# Fitting a minibinder to lachrymatory-factor synthase

The surface we are looking at belongs to lachrymatory-factor synthase. It was a mixed patch of strands, loops and helix, with aromatic and aliphatic side chains flanked by charges, and a 90-residue minibinder covered it mainly with its first helix.

Here is the target: MEQQSPPPPPSKWEGEVSAETPAADPHQIWPLLTDDFCSLHKWLPFVDTCHYVEGVPGQPGLVRHCAVTVTPSSIKWAKERLNLIDPIAHTLTYEILDNNMGFKSYVATMKLLQGSGGGCKFVWSFVADPIEGWPLEEFVKYLDSGLHQMVNKMADFLKKSPL

And here is the starting binder: SAEEDKEYTRDDVDAVEGKMMLLFSKMRTELHKSGQATPAGKAAVEAEIERKKRLFEQIKALFAKLKKTKDPKKRRKIMAQMRALERQIL

Co-folded model of the target and the binder:
């Protein structure tokens, strides 16, 4: 007789997307990610506003508020806290504290690596509870599209403003 | 020139894409909250999502044409078409 096992706990969603640019090294990109943590709208065109809420720039506990006007009657927003920032590993982790987009939990990590032929590789990963209204595959594609947009915009900026 | 002459840029195309994906999430969430998540209700929402994706493909095609167009009058007409499609999506 086969023993009945308990049902498995609800699964978390996990995903990872990446993009590369030959136009800049990790050390050139890192300040854009970290100095502009509370100015994300500079790097993601669909984000209309991003502003400081609380905490100390460059340190865990820094909180940003991002908002998107999807339609005149539909504004989506999230508050996000920086949880880890490691300038040696070029890694930062943040999580959603509050939002109106249906997230119950969401933790993300952005890591910069040396690109395979020079330049920079971005690796953006997350762990989240399943989100109502998002097929997982479409959420991953949304992140992938946003990552590529951000990488292109940062690369274009660094080309126009060589150090 | 005035506000009507503002260029339609890659950032504008990218913004429409991101906002459109958030709109799709909202449409699916509203279906679930309404209790209308029957097979027919889901099919109707997914059909409308596919229609909006096709409108966005037209925006991308017009953007490619805009990049190849130098005549200011033709450029203004293309940008007006792109803005009209954007309003149908969002």
């Amino acid at each position: 007789m086969e023993q009945q096992s308990p049902p498995p706990p609800p699964s978390k969603w996990e995903g990872e997307v990446s993009a590369e640019t030959p136009a800049a090294d990790p050390h050139q990109i890192w300040p854009l990610l970290t100095d502009d943590f509370c100015s994300l709208h500079k790097w993601l065109p669909f984000v209309d506003t991003c502003h400081y809420v609380e905490g100390v720039p460059g340190q865990p506990g820094l909180v940003r508020h991002c908002a998107v006007t999807v339609t005149p009657s539909s504004i989506k927003w999230a508050k996000e806290r920086l949880n880890l920032i490691d300038p040696i590993a070029h890694t930062l982790t943040y999580e959603i504290l509050d939002n109106n987009m249906g997230f119950k939990s969401y933790v993300a990590t952005m890591k910069l690596l040396q690109g395979s032929g020079g330049g920079c590789k971005f690796v953006w990963s997350f762990v989240a509870d399943p989100i109502e209204g998002w097929p997982l595959e479409e959420f991953v594609k949304y992140l992938d599209s946003g990552l590529h947009q951000m990488v292109n915009k940062m690369a274009d900026f660094l080309k126009k403003s060589p150090l | 020139s005035a506000e009507e002459d503002k260029e339609y840029t890659r950032d504008d195309v990218d913004a429409v894409e991101g906002k459109m994906m958030l709109l799709f999430s909202k449409m699916r969430t509203e279906l679930h909250k309404s209790g209308q998540a029957t097979p027919a209700g889901k099919a109707a929402v997914e059909a409308e999502i596919e229609r909006k994706k096709r409108l966005f493909e037209q925006i991308k095609a017009l953007f490619a044409k805009l990049k190849k167009t130098k005549d200011p009058k033709k450029r203004r007409k293309i940008m007006a078409q792109m803005r009209a499609l954007e309003r149908q999506i969002l």

Every structure and outcome you will meet was computed, and none was tested experimentally. Each round made substitutions in the working design, the best binder so far, and was compared with it.

## Leucine 22 to proline, phenylalanine 24 to methionine, leucine 90 to tyrosine

We began with binder Leu22, nestled against target Val68, Val70, Trp134 and Tyr142, while Phe24 and Leu90 only grazed the target. The predicted loss was large, with no reliable pose. Proline may have disturbed the helix and its hydrophobic packing, though three substitutions shared the blame.

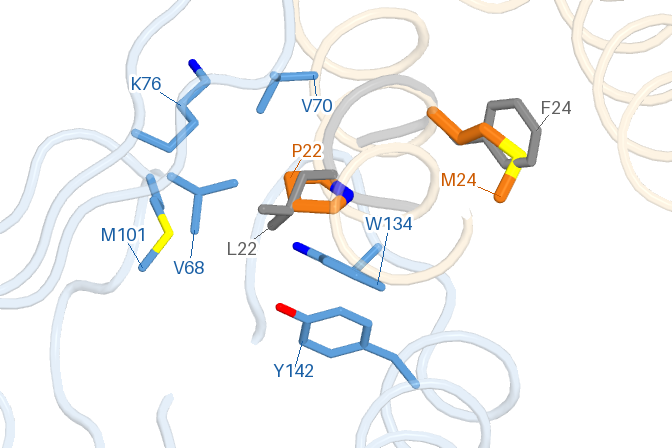
Leucine 22 to proline and phenylalanine 24 to methionine, overlaid on the earlier pose near Val68, Val70 and Trp134, with old side chains gray, new ones orange and target residues blue. The close-ups each come from a single predicted structure, whose polar contacts are dashed; the text follows the consensus of the predictions, so the two can differ.

## Histidine 32 to arginine

Binder His32 hardly reached target Glu132. Computed binding went up, and this became the working design. Arginine formed a salt bridge with that glutamate, probably helped by its length and dependable positive charge.

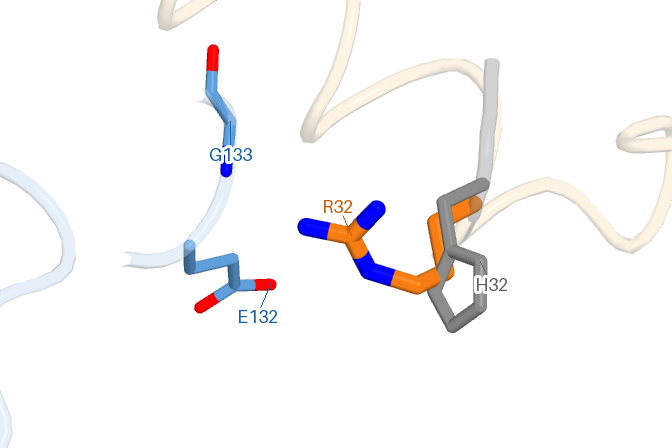
Histidine 32 to arginine, beside target Glu132 and Gly133.

## Aspartate 11 to proline, leucine 23 to phenylalanine, leucine 90 to alanine

Binder Asp11 touched target Pro45 and paired with Lys153, Leu23 rested on target Val70, and Leu90 was peripheral. The variant underperformed badly in silico, yielding no trustworthy pose. Trading a salt bridge for a helical proline was one plausible cause.

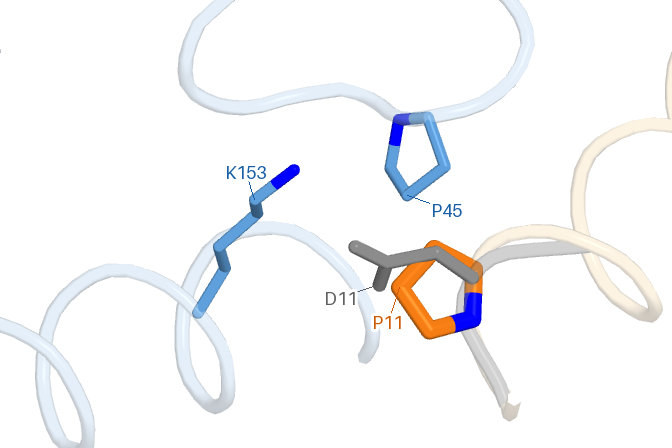
Aspartate 11 to proline, overlaid on the earlier pose near target Pro45 and Lys153.

## Aspartate 14 to threonine, alanine 15 to leucine, lysine 19 to histidine

Binder Asp14 lay against target Pro45 and Gln149, and Ala15 brushed Pro45 and Phe46. Binder Lys19 crossed target residues 68 to 70, bonding to Thr69's backbone and pairing with Asp48. Computed binding fell sharply, and the pose became uncertain. Histidine may have been too short to replace lysine, but its effect was not isolated.

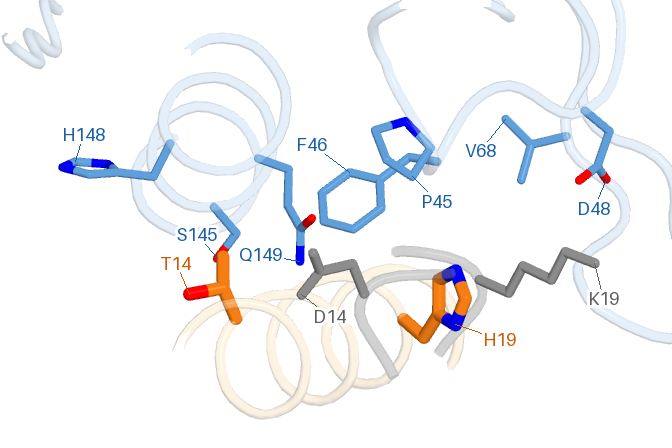
Lysine 19 to histidine and aspartate 14 to threonine, with target Pro45, Asp48, Val68 and Gln149.

## Serine 25 to proline

Binder Ser25 touched and hydrogen-bonded to target Trp134. This substitution was predicted to diminish binding greatly, and no convincing pose emerged. Losing the hydroxyl or straining the helix may have mattered, at least among these neighboring residues.

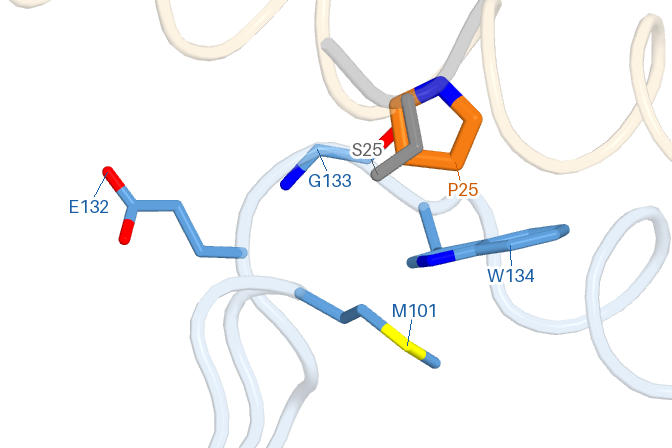
Serine 25 to proline, overlaid on the earlier pose near target Gly133 and Trp134.

## Aspartate 14 to methionine, arginine 28 to lysine, leucine 90 to isoleucine

Binder Asp14 still met target Pro45 and Gln149, Arg28 lay on target Gly133 and Pro135, and Leu90 skimmed Val70 and Thr71. The modelled interaction got weaker. Methionine kept both partners and isoleucine stayed marginal, but lysine left the loop, and binder Lys53 lost its salt bridge to target Glu138. Arginine's broad tip may have suited that loop better.

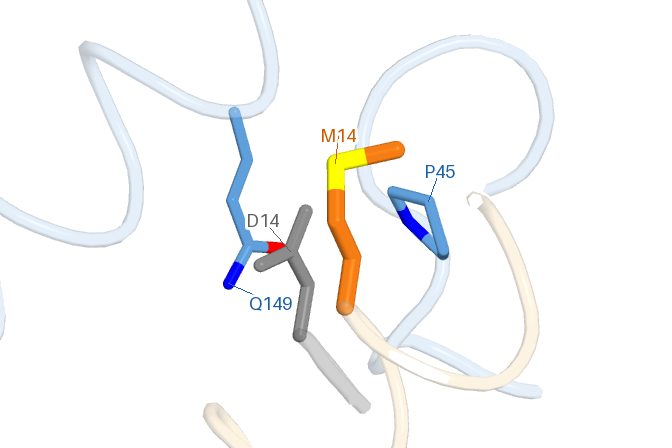
Aspartate 14 to methionine, with target Pro45 and Gln149.

## Aspartate 14 to tyrosine, lysine 19 to valine, methionine 21 to tyrosine

Alongside Asp14 on target Pro45 and Lys19 on Asp48, this round changed binder Met21, which touched target Trp134, Glu138 and Tyr142. Computed binding was about level, so the working design stayed. The pose shifted: valine made no lasting contact, Tyr14 met target Ser145, His148 and Gln149, and Tyr21 reached Lys141. New aromatic packing perhaps offset the lost salt bridges.

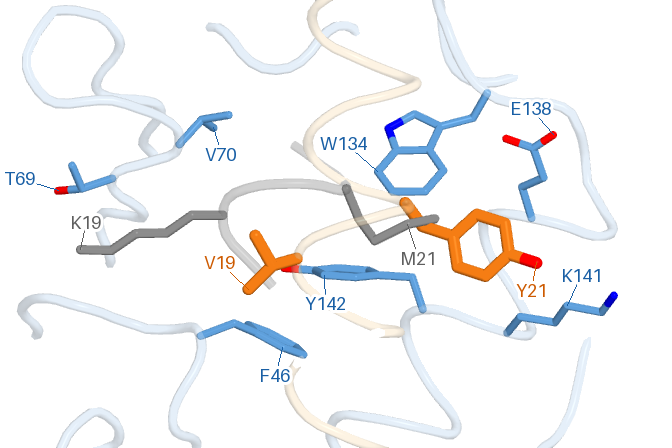
Methionine 21 to tyrosine and lysine 19 to valine, with target Val70, Trp134, Glu138 and Lys141.

## Aspartate 14 to glutamate, leucine 22 to phenylalanine, arginine 28 to serine

Binder Asp14 leaned on target Pro45 and Gln149, Leu22 on Val68, Val70 and Tyr142, and Arg28 on Gly133 and Pro135. A large predicted loss followed, without a dependable pose. Phenylalanine could have crowded leucine's niche, though either companion substitution might have sufficed.

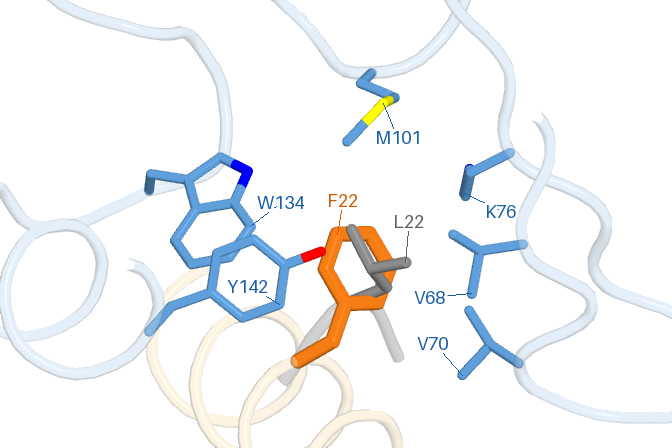
Leucine 22 to phenylalanine, among target Val68, Val70, Trp134 and Tyr142.

## Threonine 29 to valine

Binder Thr29 sat against target Glu132. The variant outperformed the working design in silico and replaced it. Valine kept that contact, while binder Lys19 and Leu22 reached target Phe46 and Ser25 bonded to Glu132's backbone. Swapping a hydroxyl for a methyl apparently seated the helix better.

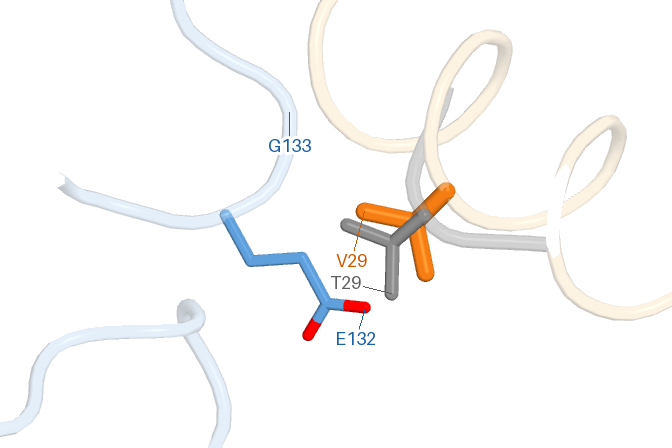
Threonine 29 to valine, beside target Glu132 and Gly133.

## Aspartate 14 to glutamate

By now binder Asp14 had a backbone hydrogen bond with target Gln149, besides touching it and Pro45. The modelled interaction got much weaker. Glutamate kept the packing but lost that bond, and binder Leu22 left target Phe46. One extra methylene may have nudged the helix out of place.

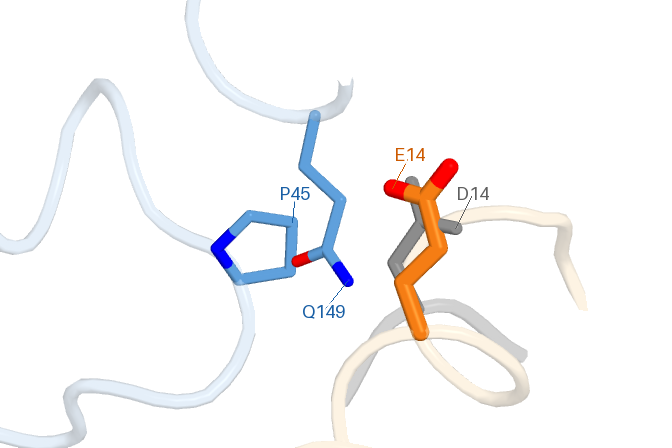
Aspartate 14 to glutamate, with target Pro45 and Gln149.

## Lysine 33 to arginine

Binder Lys33 scarcely touched target Glu132. Computed binding held roughly steady, and the substitution was dropped. Arginine did form a salt bridge there, but binder Arg28 exchanged its bond to target Gly133 for one to Glu138, so the changes possibly cancelled.

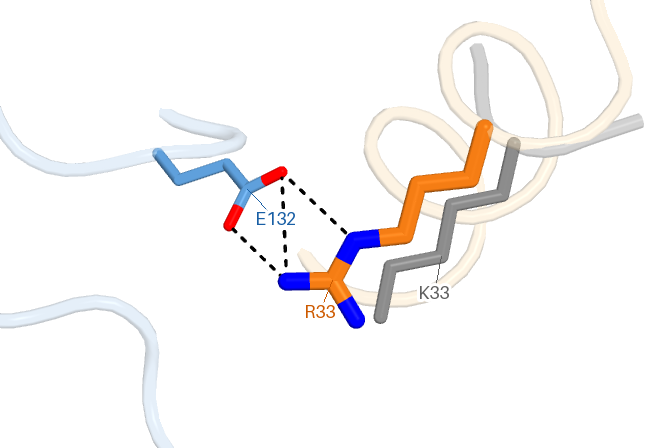
Lysine 33 to arginine, beside target Glu132.

## Arginine 28 to phenylalanine

Binder Arg28 covered target Gly133 and Pro135 and hydrogen-bonded to the glycine's backbone. The result was a steep predicted loss, with no credible pose. A phenyl ring offers neither hydrogen bonds nor charge, both probably useful near this acidic stretch.

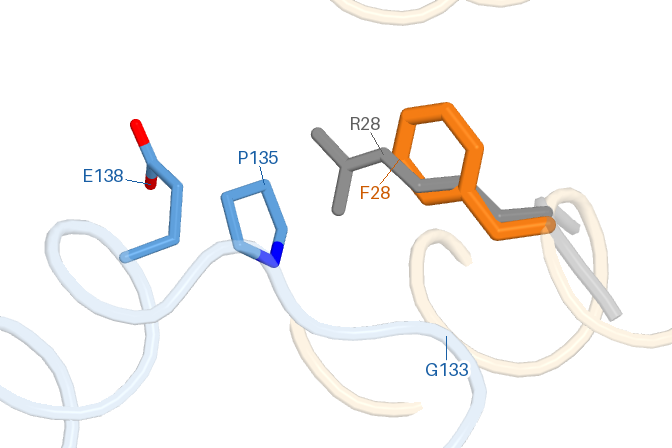
Arginine 28 to phenylalanine, overlaid on the earlier pose near target Gly133, Pro135 and Glu138.

## Glycine 18 to tryptophan

Binder Gly18 faced target Phe46, Tyr142 and Gln149 with very little contact. Computed binding went far down. The binder adopted a different pose, with tryptophan against target Met101 and Trp134, suggesting that the original arrangement had no room for it.

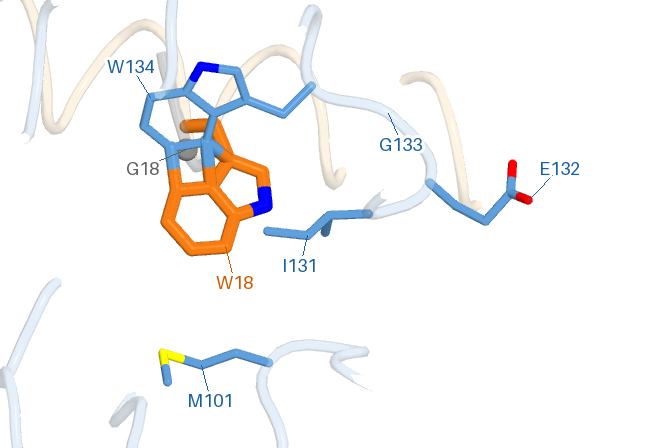
Glycine 18 to tryptophan near target Met101 and Trp134, with the old binder overlaid on the new pose.

## Aspartate 14 to tyrosine

We returned to binder Asp14 and its partners, target Pro45 and Gln149. Alone, tyrosine underperformed heavily in silico. It again met target Ser145, His148 and Gln149, but binder Lys19 and Leu22 both lost target Phe46. Its earlier tolerance presumably depended on the surrounding sequence.

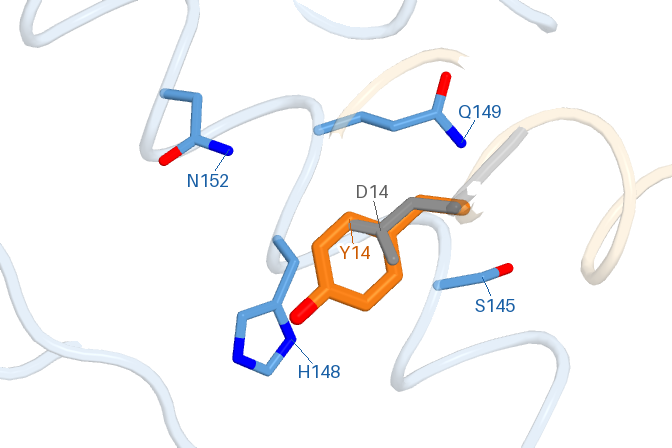
Aspartate 14 to tyrosine near target Ser145, His148 and Gln149, with the old binder overlaid on the new pose.

## Serine 25 to proline, lysine 26 to glutamine, valine 29 to methionine

Binder Ser25 bonded to target Trp134 and Glu132's backbone, Lys26 touched Ser74 and Lys76, and Val29 met Glu132. Together, the substitutions were predicted to boost binding, and all were kept. Proline rested on Trp134, glutamine hydrogen-bonded to Ser74, and methionine spanned Glu132 and Gly133. Removing a positive charge beside target Lys76 may have helped. None could be credited alone, but proline, so costly before, was accommodated in this company.

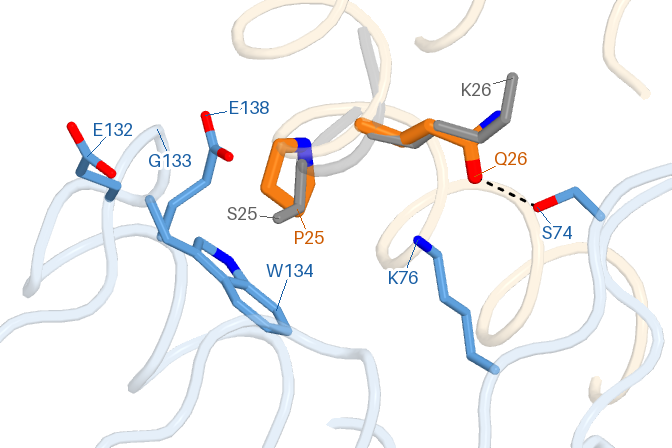
Serine 25 to proline and lysine 26 to glutamine, with target Ser74, Lys76 and Trp134.

## Alanine 15 to isoleucine

Binder Ala15 just brushed target Pro45 and Phe46. The modelled interaction was essentially unchanged, and alanine stayed. Isoleucine packed against both, but binder Lys19 lost that phenylalanine and binder Glu46 approached the like-charged target Glu138, perhaps erasing the benefit.

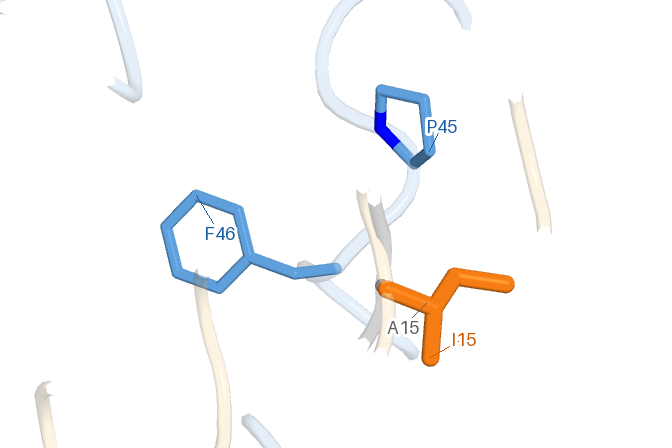
Alanine 15 to isoleucine, with target Pro45 and Phe46.

## Lysine 19 to arginine, phenylalanine 24 to leucine, arginine 28 to tryptophan

Binder Lys19 held target Phe46, Asp48 and residues 68 to 70, Phe24 touched Glu138, and Arg28 engaged Gly133, Pro135 and Glu138. The combination brought a predicted loss. Arg19 retained lysine's polar bonds but packed less, leucine lost contact, and tryptophan only skimmed Gly133. Any of these losses could have contributed.

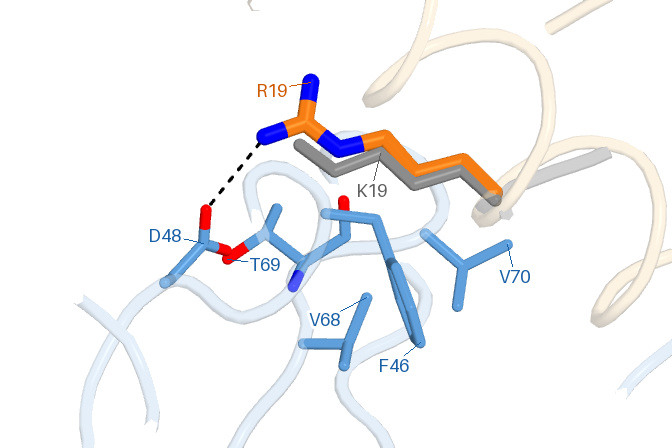
Lysine 19 to arginine, with target Phe46, Asp48, Thr69 and Val70.

## What this surface wanted

The overall best design carried Pro25, Gln26, Met29 and Arg32. It far outperformed the start in silico, with a confidently predicted interface.

Its sequence was: SAEEDKEYTRDDVDAVEGKMMLLFPQMRMELRKSGQATPAGKAAVEAEIERKKRLFEQIKALFAKLKKTKDPKKRRKIMAQMRALERQIL

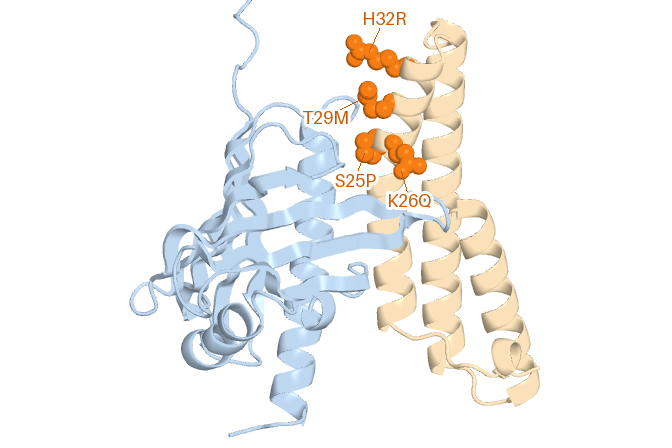
The final complex, with the target pale blue, the binder pale orange and side chains differing from the start as orange spheres.

So what should you take away? The predictions favored a hydrophobic center, with binder Met21 against target Lys141 and Tyr142, Leu22 among target Phe46, Val68, Val70, Trp134 and Tyr142, and a tiny residue at binder position 18. Around it they favored complementary polar groups: binder Asp11 for target Lys153, Glu17 for Ser145, Lys19 for Asp48, Arg28 for Gly133 and Glu138, and the short Asp14 beside Pro45 and Gln149.

The predicted gains came around the target loop containing Glu132, from arginine at binder position 32, a nonpolar side chain at 29, and Pro25 and Gln26 introduced together with Met29. The predictions argued against bulk at 18, against lengthening Asp14 alone, and against replacing Arg28 or Leu22, although Leu22 was only ever changed alongside other residues.